The target is the beta subunit of R-phycoerythrin (CpeB) from Prochlorococcus marinus subsp. pastoris: MTVSKSNQILSNDRDLENISNKNIEDIKEFINTANSRLDAIDSITNNSHAIAADAVTAMICENQDSVNTKISLDTTNKMSVCLRDGEIILRIVSYLLISDDESVLSKNCLKDLKNTYLALGVPLKNAIRVFELMRDATISDLKSTVNSMKGEKEFLSDLISNTEFQFERIINLLR

The starting binder is a nanobody: QLQLVESGGGLVQPGGSLRLSCEASGFTFSSYTMGWYRQAPGKQRELVAFISTGGSTNYADSVKGRFTISRDNAKNTVYLQMNSLRPEDTAIYYCATYTWKGYTLFDYWGKGTPVTVSS

Its CDR3 lays W100 and Y103 against the target's helices, while its T33, F50 and T53 meet the helical stretch from target D54 to E62. Framework residues rest on the target loop spanning Q64 to I71. Numbering is sequential along each chain and follows no antibody scheme. All structures and binding changes here are computed, not measured in the lab.

Problem: Binder T33 in CDR1 hydrogen-bonds to target D54 and touches T57, while K101 in CDR3 has no steady contact. What does T33S+K101E do?

Solution: It is predicted to impair binding greatly, and no reliable pose emerges. Serine keeps the hydroxyl but lacks a methyl group that may help position it, though this trial cannot separate that loss from the charge reversal.

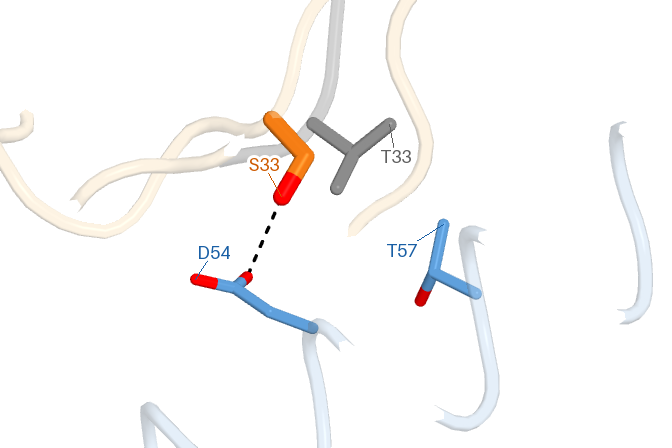
T33S is shown beside target D54 and T57, with the old side chain gray, the new one orange and target residues blue. These views use one predicted model apiece and draw its polar contacts as dashes; the text counts only contacts that most of the models share.

Problem: T33A+K101E removes the hydroxyl that bonds to target D54 as well. How does this pair fare?

Solution: It comes out far behind in the prediction, again without a dependable pose. Losing threonine's contacts is a plausible cause, but K101E accompanies both trials.

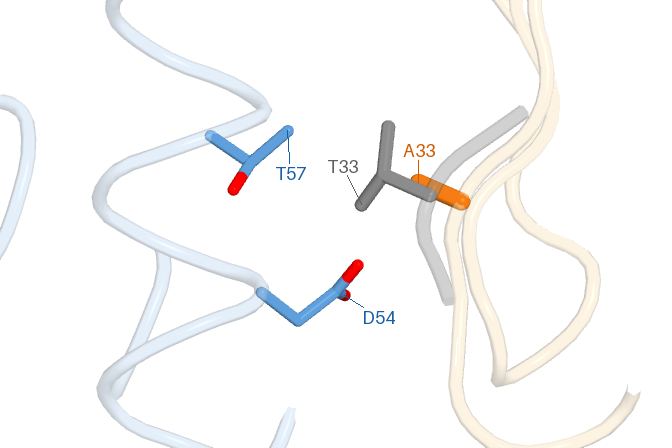
T33A is shown with target D54 and T57.

Problem: Binder S52 in CDR2 only grazes target D54. What follows from S52I?

Solution: The substitution is computed to be strongly favorable and gives a new running best. Isoleucine rests against target A58, probably burying a small nonpolar patch that serine leaves open. Binder L47 also gains a backbone hydrogen bond with target S66.

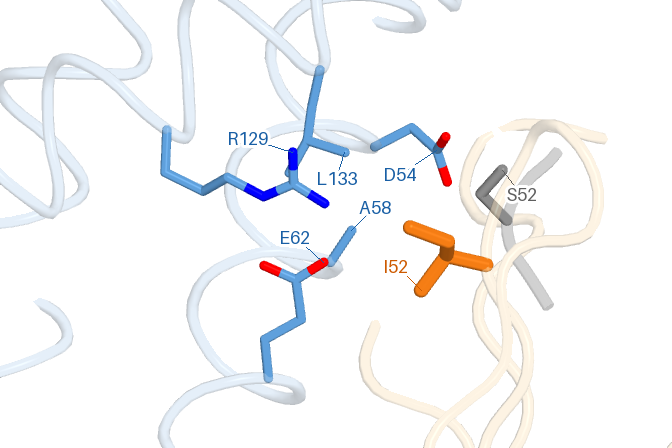
S52I appears among target D54, A58, E62, R129 and L133.

Problem: Binder I52 touches target A58, whereas S56 in CDR2 and K101 lack steady partners. How does I52S+S56L+K101E compare?

Solution: Predicted binding is about unchanged, so the running best stays. The new leucine brushes target A58, E62, R129 and L133, perhaps offsetting the lost isoleucine. K101E is compatible with a pose here, which points toward T33 as the sensitive position earlier.

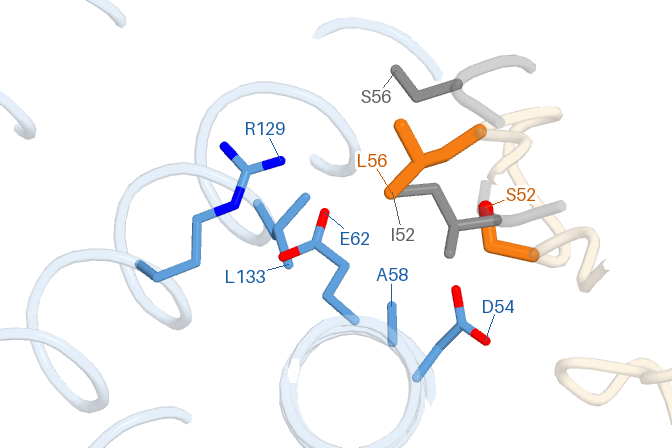
I52S+S56L is shown near target D54, A58, E62, R129 and L133.

Problem: Y98 in CDR3 lies against target C61 and I71 and hydrogen-bonds to the T69 backbone. What comes of I52S+Y98L+K101E?

Solution: This variant comes out behind in the prediction. Leucine reaches only target T57 and has no hydroxyl to offer the loop. That may contribute, but giving up binder I52 could explain the drop by itself.

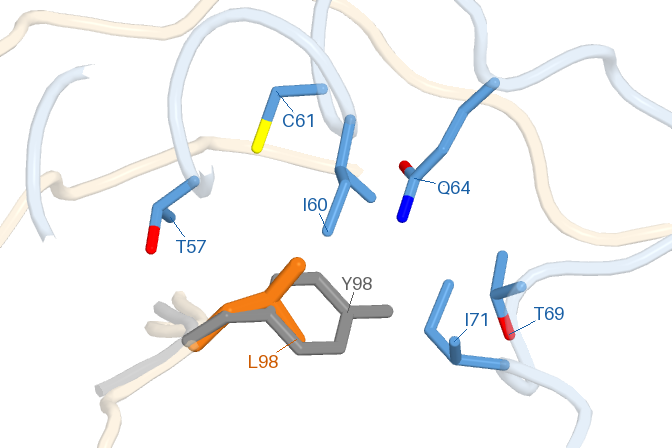
Y98L is drawn with target T57, I60, C61, Q64, T69 and I71.

Problem: F50 in CDR2 sits against target C61 and E62. What is the effect of F50W+I52S+K101E?

Solution: The set is computed to be slightly unfavorable. Tryptophan adds contact with target A58 and a hydrogen bond to the C61 backbone, so the larger ring may partly make up for the missing isoleucine.

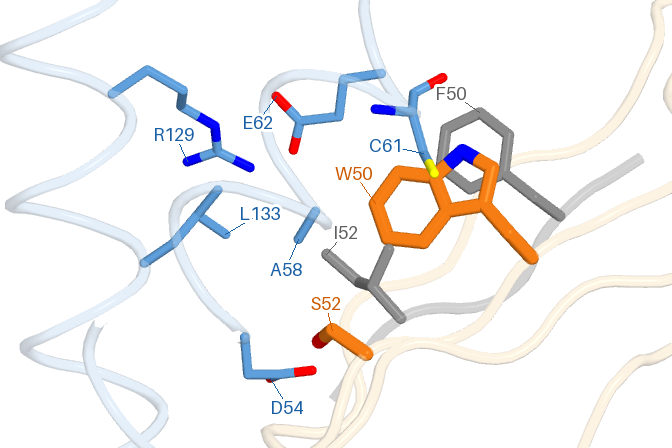
F50W+I52S is shown with target D54, A58, C61, E62, R129 and L133.

Problem: Neither G54 in CDR2 nor D107 in CDR3 steadily touches the target. Does G54R+D107E change anything?

Solution: The prediction is essentially level, and neither substitution is kept. Arginine forms a salt bridge with target D141 and touches N47, I51 and A137, while glutamate hydrogen-bonds to the target's I71 backbone. The added contacts do not explain the flat result.

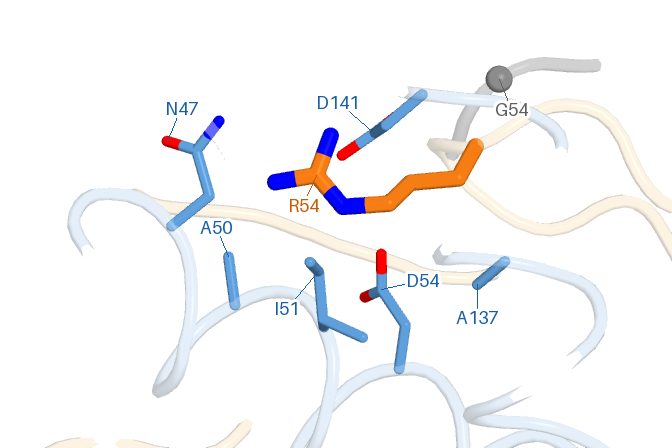
G54R is shown near target N47, I51, A137 and D141, with the old binder laid onto the new pose.

Problem: Binder N58 in CDR2 has no steady partner, and I52 covers target A58. Where does I52S+N58H+K101E land?

Solution: It falls far behind in the prediction. Histidine finds no lasting contact, and serine touches target D54 instead of A58. Losing isoleucine probably matters, though histidine's share is unknown.

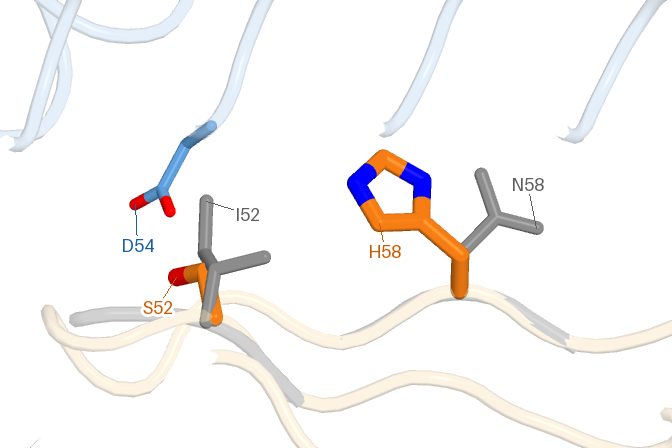
I52S+N58H is shown beside target D54, with the old binder overlaid on the new pose.

Problem: Binder I52 contacts target A58, while the binder's S56 and its CDR3 residue Y108 make no steady contact. What does I52V+S56Y+Y108S do?

Solution: It is predicted to improve binding and becomes the running best. The new tyrosine lies against target A58 and L133 and hydrogen-bonds to E62 and R129. Valine touches target D54, and binder S108 stays free. Tyrosine seems the likeliest contributor, since its ring and hydroxyl suit a nonpolar patch bordered by charges, but it is not tested alone.

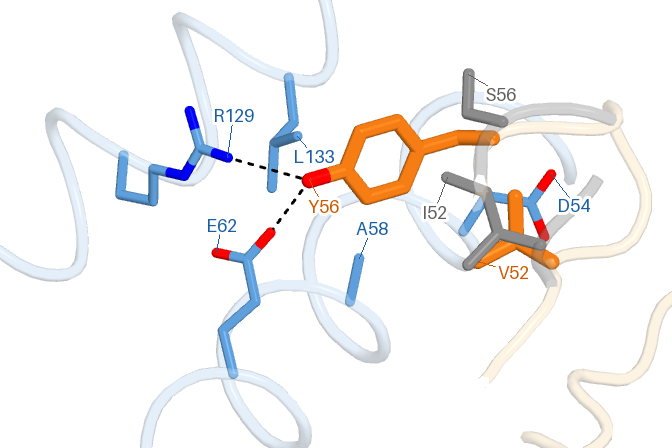
I52V+S56Y is shown with target D54, A58, E62, R129 and L133, the old binder superimposed on the new pose.

Problem: Binder F50 now covers target A58, C61 and E62, and T104 in CDR3 has no steady contact. How does F50W+T104E fare?

Solution: The pair is computed to be strongly unfavorable. Tryptophan extends to target L133 and hydrogen-bonds to E62, while the new glutamate finds no partner. Binder Y37 and G54 lose their hydrogen bonds to target Q64 and D54, respectively, suggesting a shifted fit.

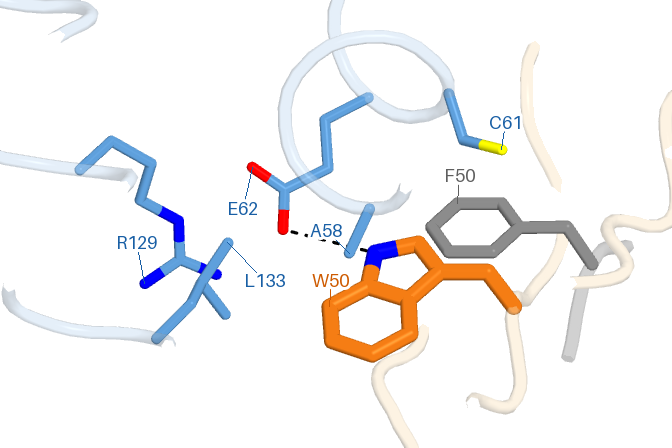
F50W is drawn with target A58, C61, E62, R129 and L133.

Problem: Binder Y56 engages target A58, E62, R129 and L133, while binder K101 and S108 engage nothing steadily. What happens with Y56S+K101E+S108Y?

Solution: These substitutions are predicted to impair binding sharply. None of the new side chains holds a target contact. Only position 56 gives up direct interactions, which strengthens the inference that its tyrosine matters.

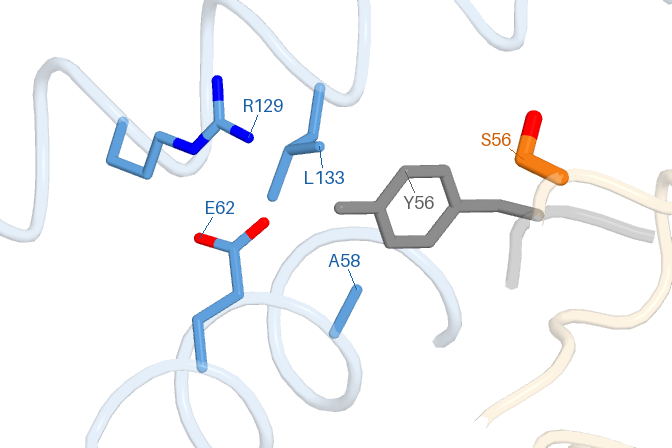
Y56S appears beside target A58, E62, R129 and L133.

Problem: F50I swaps the ring lying on target A58, C61 and E62 for a branched aliphatic side chain. What is the result?

Solution: The substitution is computed to be unfavorable. Isoleucine retains only target C61, so hydrophobicity without the ring's breadth appears insufficient.

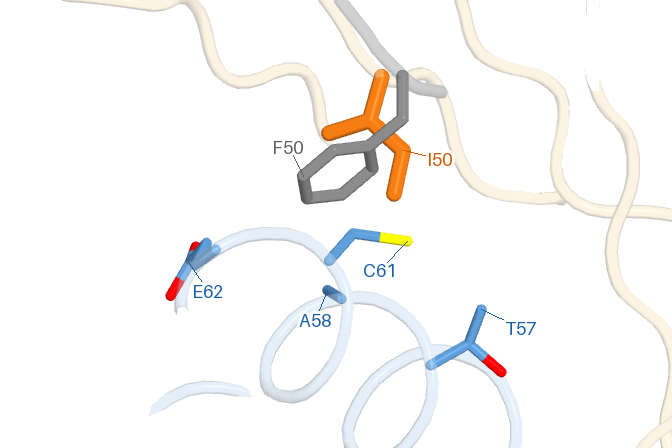
F50I is shown with target T57, A58, C61 and E62.

Problem: F50W alone enlarges the ring over those same target residues. How does it compare with the running best?

Solution: It comes out far behind in the prediction. Tryptophan leaves target C61 and contacts A58, E62 and L133, all partners of binder Y56. Crowding between the rings could explain why tryptophan seems better tolerated when position 56 is serine.

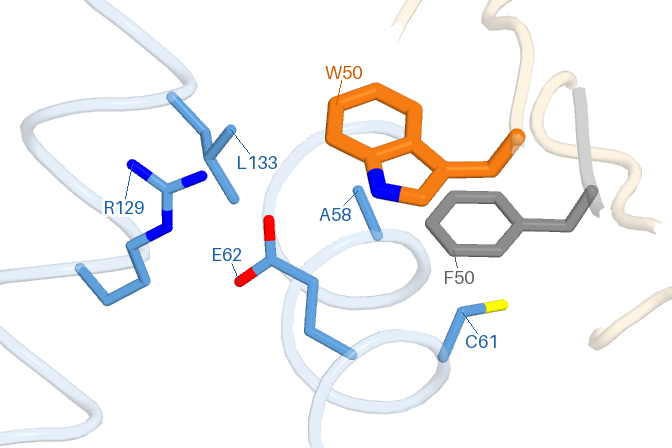
F50W is shown against target A58, C61, E62, R129 and L133.

Problem: Binder V52 touches target D54. In CDR3, D107 grazes target K70, and T97 and S108 have no steady contact. What does V52T+T97A+D107E+S108H bring?

Solution: It comes out ahead in the prediction and is carried forward. Threonine keeps the contact with target D54, perhaps as a more suitable polar neighbor. The longer glutamate touches target I71 and hydrogen-bonds to its backbone, while binder A97 and H108 stay free. No single substitution can be credited, especially as D107E makes the same bond alongside G54R without a net gain.

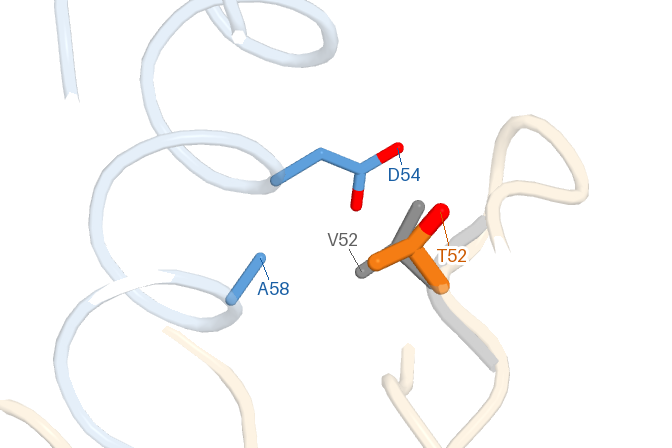
V52T is shown beside target D54 and A58.

The overall best carries S52T+S56Y+T97A+D107E+Y108H and is predicted to bind far better than the start: QLQLVESGGGLVQPGGSLRLSCEASGFTFSSYTMGWYRQAPGKQRELVAFITTGGYTNYADSVKGRFTISRDNAKNTVYLQMNSLRPEDTAIYYCAAYTWKGYTLFEHWGKGTPVTVSS

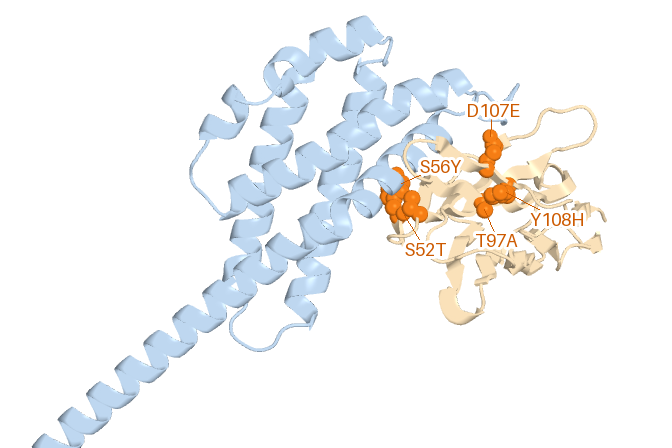
The final complex shows the target in pale blue and the binder in pale orange, with side chains that differ from the start as orange spheres.

The predictions favor a binder that covers the patch around target A58 with phenylalanine at position 50 and tyrosine at 56, whose polar tip can reach target E62 and R129. They favor a beta-branched residue at binder position 52: isoleucine in the starting context, and valine or threonine alongside Y56. In the modelled interface, binder W100 and Y103 supply aromatic contact with the helices, T53 and G54 hydrogen-bond to target D54, and binder Y37, Y98 and E107 hold the target loop. The predictions argue against isoleucine at binder position 50 or tryptophan there beside Y56 and, from combined substitutions only, against shrinking T33 or Y56.